HypC is a small bacterial protein that helps assemble hydrogenases. The site addressed here combines its N-terminal segment, several strands with their connecting loops, and a hydrophobic face of a helix near its C-terminus. The binder is an antibody Fv. All structures and binding outcomes below are computed predictions, and none comes from an experiment.

Target sequence: MCLAYPGKIKKIKGDKAMVDFSGIVKEVNISLAKVKAGDYVIVHAGFAIQKMTKEDAWAAIDLFAKN

Starting Fv: VH: QVQLVQSGAEVKKPGSSVKVSCKASGGNFYFSEVGWVRQAPGQGLEWVGSVLPILDKTNYARKFQGRVTITADKSSNIAYMELTSLRFEDTAVYYCARYELTPPASSSGFDSVEIGVWGQGTTVTVSS VL: QSALTQPPSASGSPGQSVTISCTGTYNDVRYSLPISWYQQHAGKVPKLMIFEVSKRPSGVPDRFSGSKSGNTASLTVSGLQAEDEADYYCSSYDIKDLNTVFGGGTKLTVL

Here is the predicted structure of the unmutated complex.
């Protein structure tokens, strides 16, 4: 599987970060993107690949929940 | 219950272009990478490129760079692959395929990338 | 540039086991995702048989198994049946370059 799905960076440790996916927290590799705590990111295949705005992240989360 | 339905067969002349469509039914089109894979007669599977609709992000195999354009229409759930400057060796079956599985916010969480759903294929024949 | 190398053919008699190899050359193994395997019967679309090296999708019989040692993944088909005659492809995804790689394919013949 891999969907590209938004999450919020919680805390960073080296090239990894804990990312919150609507209440589920997972470790994500951040070596491909420049990010800081509080940023919203698209996660694909366990990697943060691009930042996104909070507004766009929540629009995508809301769209997915309707499915 | 995701299905990918492709447009019909095409016969084209060298130097022309073809645009193949791939309509996805079922949810998650916006969140799923759609890949394009071709297979020439008697040959193996060859990745052409992909689009990730949520970011409008595309990537193309080096061999096709400059000749292929892959797009996604998020309102209709249709992905397209257009190949230009057609040559005889572009004769192949062209598949769209979708990376499938659950997002991290579900019970299964993150997983590897794989192609789980394939369209029926579109035969493109380049003939003079 | 990543590449996946498979033998062009493999064969076995009904009831035997056959193993197909897939050896990878990777630019950076940190960004190369686990191997998947696809089965393709003549004239049909490919079907996912194995993902994440060794996991089977629902509906794939357990006589199909996958394993890995170093840079070589293996697909083993046990209890070989006539219907297993098909082409088999390994595949990997590179998250840094956002590309998919297929092996050249292995034609499995049931004798």
């Amino acid at each position: 599987m891999c969907l590209a799905y938004p999450g919020k960076i919680k805390k960073i440790k080296g090239d990894k970060a804990m990312v919150d996916f609507s209440g589920i927290v997972k470790e994500v590799n951040i070596s491909l993107a420049k990010v800081k705590a509080g940023d919203y990111v698209i996660v694909h295949a366990g990697f943060a690949i691009q930042k996104m705005t909070k507004e766009d992240a929540w629009a995508a989360i809301d769209l997915f929940a309707k499915n | 219950q995701v299905q990918l339905v492709q447009s019909g067969a095409e016969v084209k002349k060298p130097g022309s272009s073809v645009k193949v469509s791939c309509k996805a039914s079922g949810g998650n089109f916006y969140f799923s990478e759609v890949g394009w894979v071709r297979q020439a007669p008697g040959q193996g599977l060859e990745w052409v490129g992909s689009v990730l609709p949520i970011l409008d992000k595309t990537n193309y195999a080096r061999k096709f760079q400059g000749r292929v354009t892959i797009t996604a229409d998020k309102s209709s759930n249709i992905a397209y692959m257009e190949l230009t400057s057609l040559r005889f060796e572009d004769t192949a079956v062209y598949y769209c395929a979708r990376y499938e599985l659950t997002p991290p916010a579900s019970s299964s969480g993150f997983d590897s990338v794989e192609i789980g759903v394939w369209g029926q294929g579109t035969t493109v024949t380049v003939s003079s | 540039q990543s590449a996946l190398t498979q033998p062009p053919s493999a064969s076995g008699s009904p009831g035997q086991s056959v193993t197909i190899s897939c050896t990878g050359t990777y630019n950076d193994v940190r960004y190369s995702l686990p191997i998947s395997w696809y089965q393709q019967h003549a004239g049909k679309v490919p079907k996912l048989m194995i993902f994440e090296v060794s996991k089977r999708p629902s509906g794939v019989p357990d006589r199909f198994s996958g394993s890995k040692s170093g840079n070589t993944a293996s697909l083993t088909v046990s209890g070989l049946q006539a219907e297993d005659e098909a082409d088999y492809y390994c595949s990997s995804y590179d998250i840094k370059d956002l590309n998919t790689v297929f092996g050249g394919g292995t034609k499995l013949t049931v004798l």

Numbering runs sequentially along each chain, not by an antibody scheme. Binder residues carry VH or VL, and residues without a chain label belong to HypC.

In the starting model, VH F31 in CDR-H1 lies among L3, Y5 and the helix residues A60, L63 and F64, while its backbone hydrogen-bonds to that of A4. VH N28 and VH Y30 also meet the helix. CDR-H2 covers A4, I42 and Q50, and CDR-H3 reaches the N-terminus. VH E33 and VL Y93 both hydrogen-bond to H44, and VL I95 rests against L32, H44, A45, F47 and I49. This design is the initial running best. Each variant is built on the running best and compared with it, and only an improvement is carried forward.

Variant 1 combines VH I54V/T102P/F110L with VL D94L, and the modelled interface deteriorates. VH L110 finds F21, K26 and the backbone of G46, where the phenylalanine had no stable contact. VH V54 keeps I42, VH P102 only grazes M1, and VL L94 stays clear of the target. Elsewhere, VL Y31 loses its hydrogen bond to S31, a possible cost that cannot be assigned to any one swap.

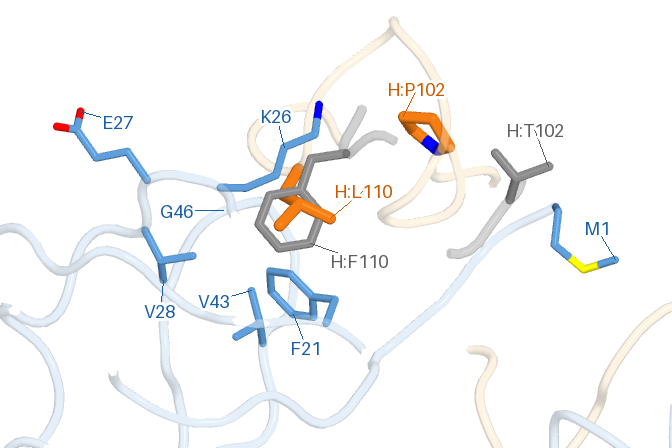
VH F110L/T102P near M1, F21, K26 and G46, with old side chains gray, new ones orange and HypC residues blue. These views use one predicted model apiece and draw its polar contacts as dashes; the description keeps to bonds found in a majority of the models.

Variant 2 pairs VH L52W with VL Y93F. The modelled interface deteriorates. The tryptophan extends the leucine's contact with A4 to H44 and I49, but VL F93 lacks the hydroxyl that bonded to H44, and VH E33 loses its bond there too. Extra packing may be poor compensation for depriving a histidine of polar partners.

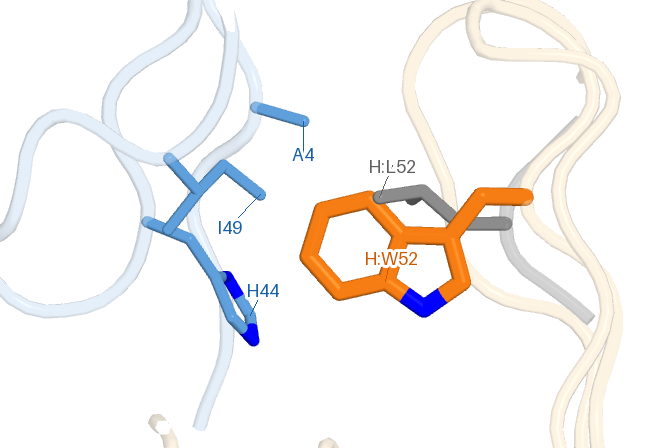
VH L52W beside HypC A4, H44 and I49.

With VH L101M and VL I95L, variant 3 sees the modelled interface deteriorate sharply. The original residues touch M1 and the patch around F47, respectively, but the variant cannot be placed reliably on HypC, so there are no new contacts to interpret.

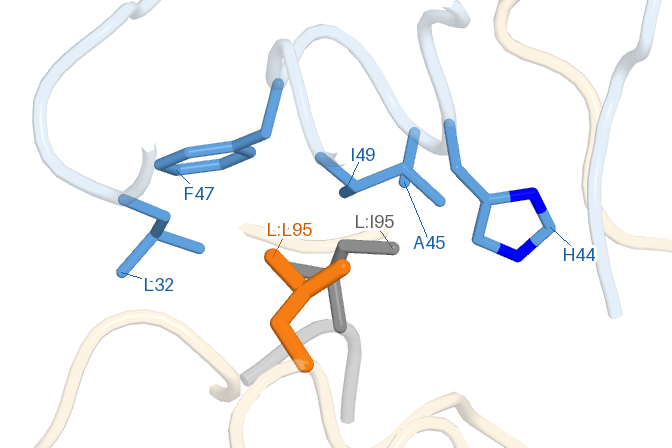
VL I95L with HypC L32, H44, A45, F47 and I49.

Variant 4 carries VH E33D/I54L, and the modelled interface deteriorates. The shorter acid still bonds to H44 and the leucine still meets I42, while neighbouring VH L55 loses Q50 and CDR-H3 gains contacts with L3 and K26. Conservative swaps can evidently shift their surroundings, though these contacts give no clear cause for the decline.

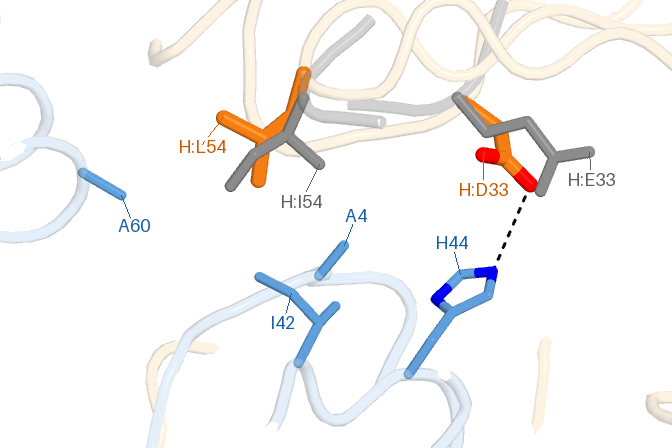
VH E33D/I54L near HypC A4, I42, H44 and A60.

In variant 5, VH I54T and VL L98F make the modelled interface deteriorate. VL F98 settles against H44 and I49, where leucine only brushed H44, and CDR-H3 gains hydrogen bonds to K26. However, the smaller, polar VH T54 all but lets go of I42, suggesting that hydrophobic cover of this strand is worth keeping.

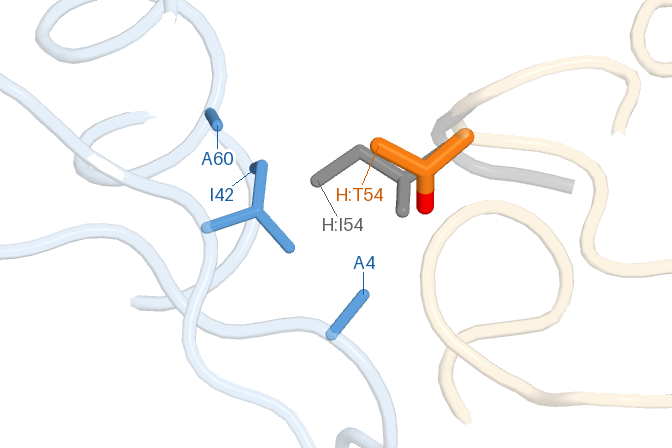
VH I54T with HypC A4, I42 and A60.

Variant 6 introduces VH Y30W/F110I, and the modelled interface deteriorates. Tryptophan lies against L63 as tyrosine did, while VH I110 picks up F21 and K26. With contacts kept or added, the result has no obvious explanation.

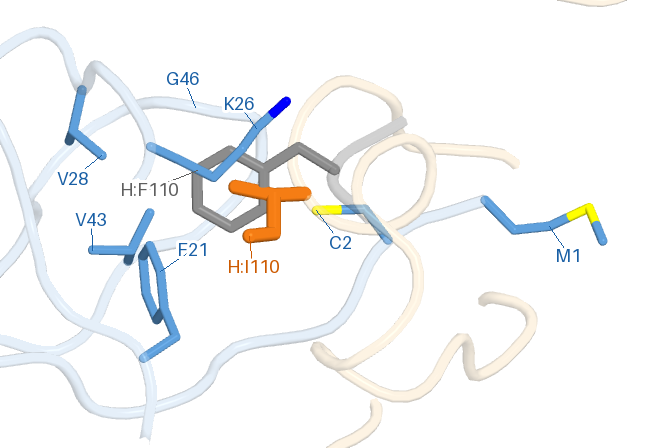
VH F110I among HypC residues including F21, K26 and G46.

VH N28A/L101F, variant 7, leaves the modelled interface about the same. Alanine gives up the asparagine's contact with F64, while phenylalanine trades M1 for C2, L3 and H44. A loss and a gain may cancel, and neither swap is kept.

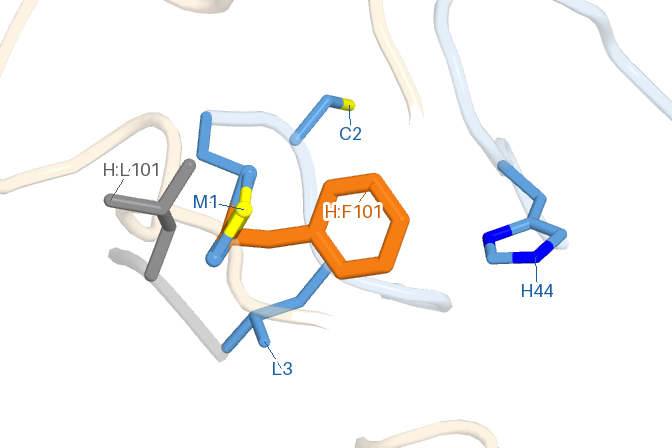
VH L101F beside HypC M1, C2, L3 and H44.

Variant 8 is VH L101M alone, and the modelled interface holds steady. The side chain shifts from M1 to L3, and the running best stays as it is. Since methionine is tolerated here, the collapse of variant 3 points to VL I95L, alone or in combination. That patch may require isoleucine's particular branching.

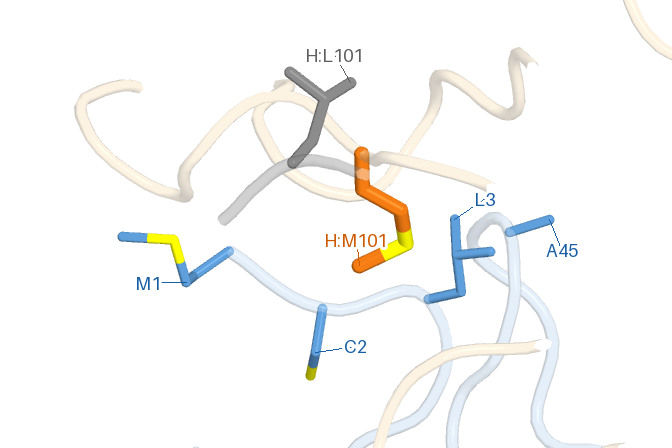
VH L101M near HypC M1, C2, L3 and A45.

Variant 9 is VH L52I alone, and the modelled interface improves. This CDR-H2 residue actually loosens its contact with A4, now only skimming A4 and H44. The gains appear in CDR-H3, where VH L101 meets L3 and the backbone of VH S106 bonds to K26. The benefit may therefore be indirect, through the way the loops settle. This becomes the running best.

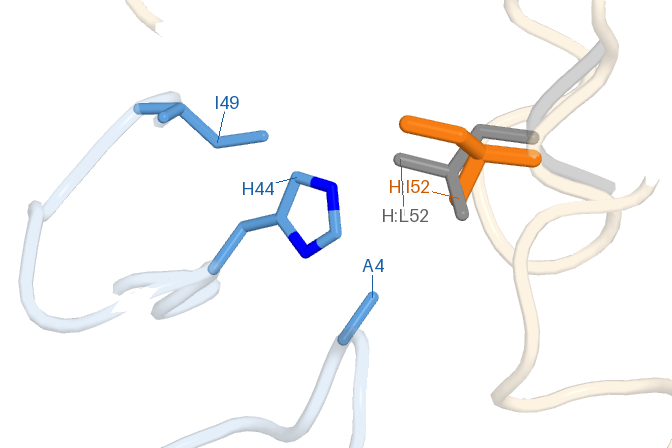
VH L52I with HypC A4, H44 and I49.

Variant 10 makes the swaps VH F31D/L55R, and the modelled interface deteriorates severely. Beforehand, VH F31 nestles among Y5, A60 and F64, and VH L55 lies on I42 and Q50. Afterwards, no dependable binding arrangement emerges. Burying charges against these largely nonpolar surfaces is probably costly, although either swap could dominate.

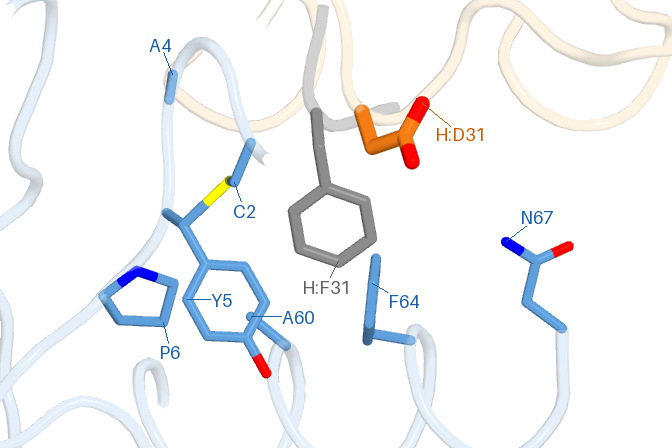
VH F31D, with the variant laid onto the earlier design's pose, near HypC A4, Y5, A60 and F64.

With VH L101E and VL D97K in variant 11, the modelled interface improves. Glutamate preserves the leucine's contact with L3, and VH E100 takes over from VH P104 against M1. VL position 97 makes no lasting contact in either form. An acid might suit the neighbourhood of HypC's N-terminal amino group, but the contacts do not settle which swap helps. Both are carried forward.

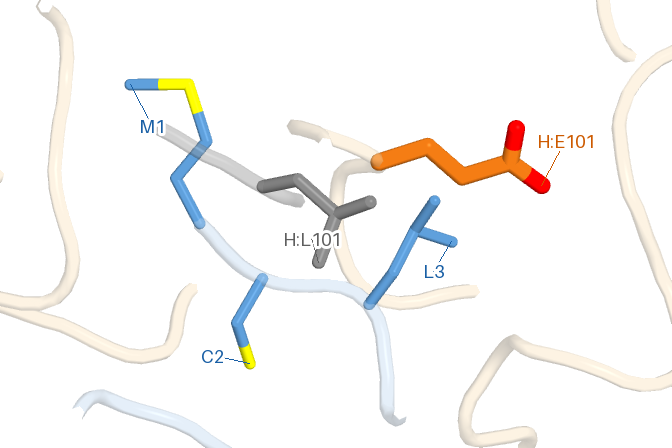
VH L101E beside HypC M1, C2 and L3.

Variant 12 changes only VH Y30H, and the modelled interface deteriorates. Histidine still touches L63, but VH I54 loses A4 and I42, and VH L55 loses I49. The smaller, more polar ring seems to disturb how neighbouring CDR-H2 sits.

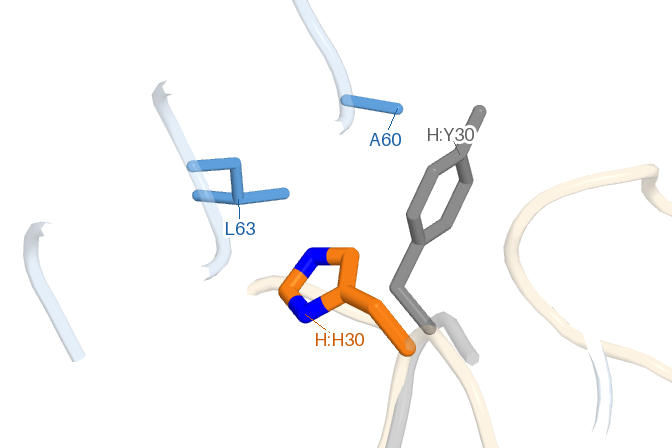
VH Y30H with HypC A60 and L63.

Variant 13 brings VH N28R/V34I/F110L/D111F, and the modelled interface improves. The asparagine already reached F64 and N67, but arginine lies along both, bonds to their backbones and adds L3. Its positive charge plausibly suits the carbonyls exposed at a helix's C-terminal end. VH L110 moves to F47, leaving F21, K26, A45 and G46, while VH F111 covers A45 and G46, which the aspartate never engaged. VH I34 makes no stable contact, and VH E101 gains hydrogen bonds to H44 and the A45 backbone. The swaps enter the running best together, with no way to divide the credit.

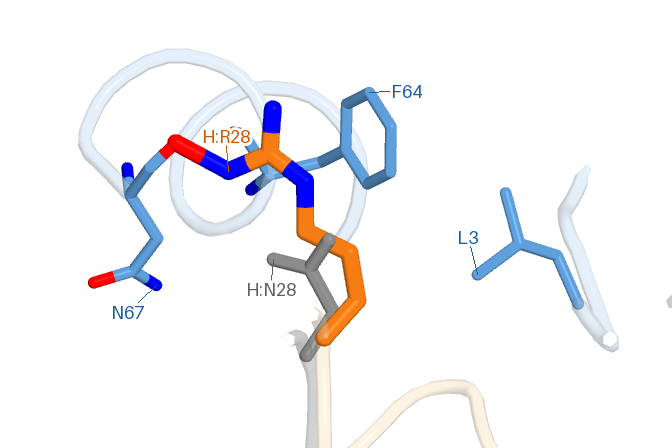
VH N28R near HypC L3, F64 and N67.

Under VH R28L/E101Y, variant 14, the modelled interface deteriorates. Leucine retains the arginine's packing but cannot supply its bonds to the F64 and N67 backbones. Tyrosine lies against C2, L3 and H44 and still bonds to H44, yet the bonds to the M1 and A45 backbones disappear. Both swaps sacrifice polar links to HypC's main chain, a likely cost.

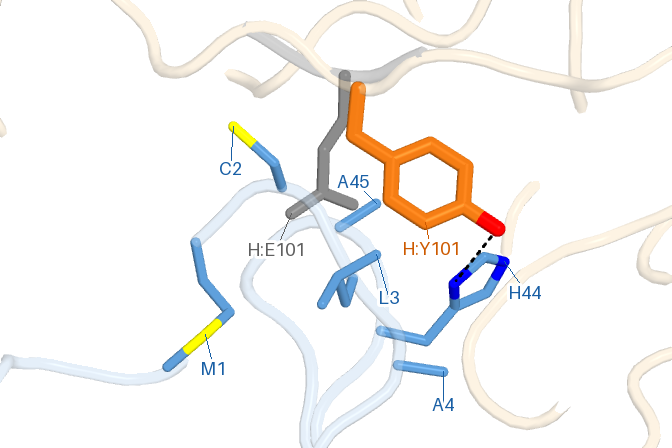
VH E101Y among HypC M1, C2, L3, A4, H44 and A45.

Variant 15 carries VH P53V/E114Y. The modelled interface improves. Neither position holds a stable contact immediately before or after the change, so the effect is presumably on loop shape. VH Y30 gains A60, and VH F31 gains C2 and a backbone hydrogen bond with L3, although CDR-H2 gives up a contact with A4 and a bond to Q50, and VH R28 leaves L3. Both swaps join the running best.

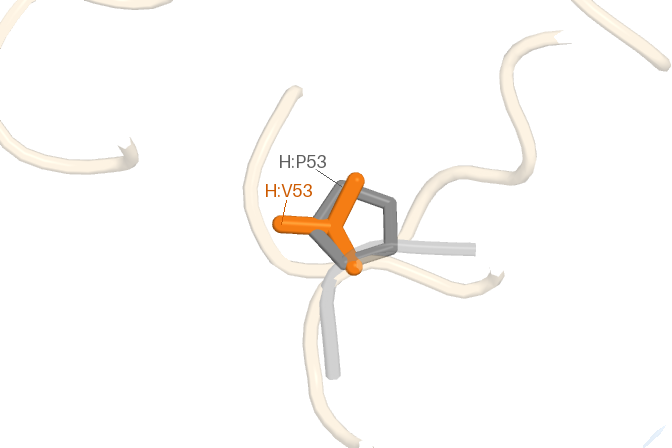
VH P53V, with no HypC residue close enough to be drawn.

Variant 16 joins VH S32G/F111G to VL Y93F/L98V, and the modelled interface deteriorates. Glycine at VH position 111 removes the ring covering A45 and G46, and VL F93 cannot hydrogen-bond to H44. The other swapped positions had only glancing contacts. VH F31 also loses its links to C2 and L3, so several causes are plausible.

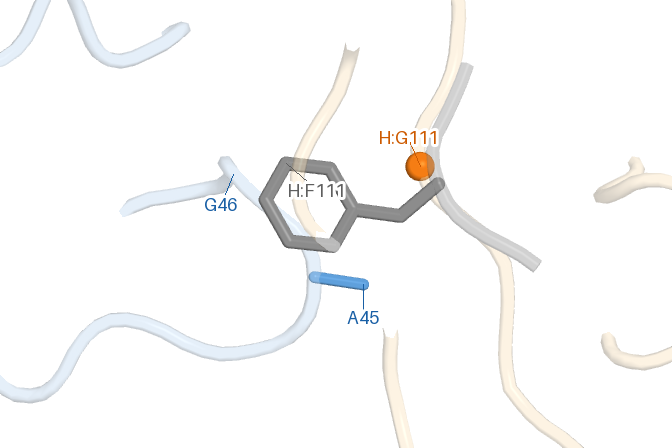
VH F111G beside HypC A45 and G46.

In variant 17, VH E101Y/L110P, the modelled interface deteriorates. Tyrosine keeps L3 and adds C2, but exchanges the glutamate's bond to the A45 backbone for one to the C2 backbone. Proline abandons F47, and VL I95 loses A45. Together these suggest a looser hold on the turn leading into F47.

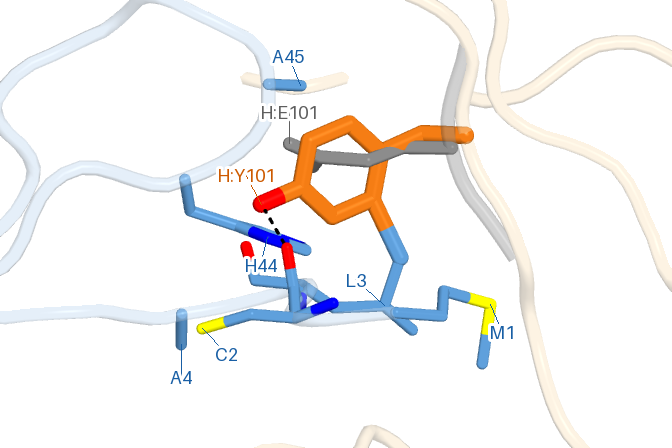
VH E101Y with HypC M1, C2, L3, A4, H44 and A45.

The overall best is variant 15, which differs from the start by VH N28R/V34I/L52I/P53V/L101E/F110L/D111F/E114Y and VL D97K. Its modelled interface is greatly improved over the starting one and is predicted with confidence.

Final Fv: VH: QVQLVQSGAEVKKPGSSVKVSCKASGGRFYFSEIGWVRQAPGQGLEWVGSVIVILDKTNYARKFQGRVTITADKSSNIAYMELTSLRFEDTAVYYCARYEETPPASSSGLFSVYIGVWGQGTTVTVSS VL: QSALTQPPSASGSPGQSVTISCTGTYNDVRYSLPISWYQQHAGKVPKLMIFEVSKRPSGVPDRFSGSKSGNTASLTVSGLQAEDEADYYCSSYDIKKLNTVFGGGTKLTVL

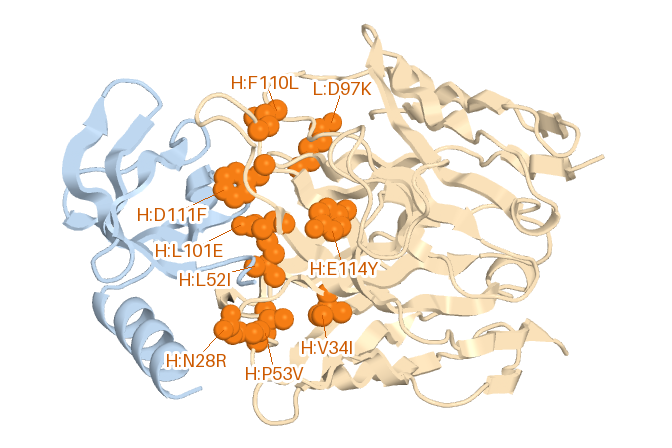
The whole final complex, with HypC pale blue, the Fv pale orange and side chains that differ from the start as orange spheres.

At HypC's helix and N-terminal segment, the predictions favor aromatic VH F31 and VH Y30, flanked by a long VH R28. That arginine touches C2 and F64 in the final model, where its earlier backbone bonds are no longer seen. On the strands and adjoining loops, they favor closely fitted aliphatic side chains: VH I54 and VH L55 on I42, VH L110 on F47, and VL I95 among L32, H44, A45 and F47. VH F111 adds a ring over A45 and G46. They also favor polar partners within this hydrophobic surface: VH E33 and VL Y93 for H44, VH E101 for the A45 backbone, and VL Y31 for S31. Positions with little direct contact matter too, most clearly VH I52.

The predictions disfavor histidine at VH position 30. They also argue against charges at VH positions 31 and 55, replacing VH I54 or VL I95, removing the hydroxyl of VL Y93 or the ring of VH F111, and exchanging VH E101 for tyrosine, though each of these cautions rests on swaps made in combination.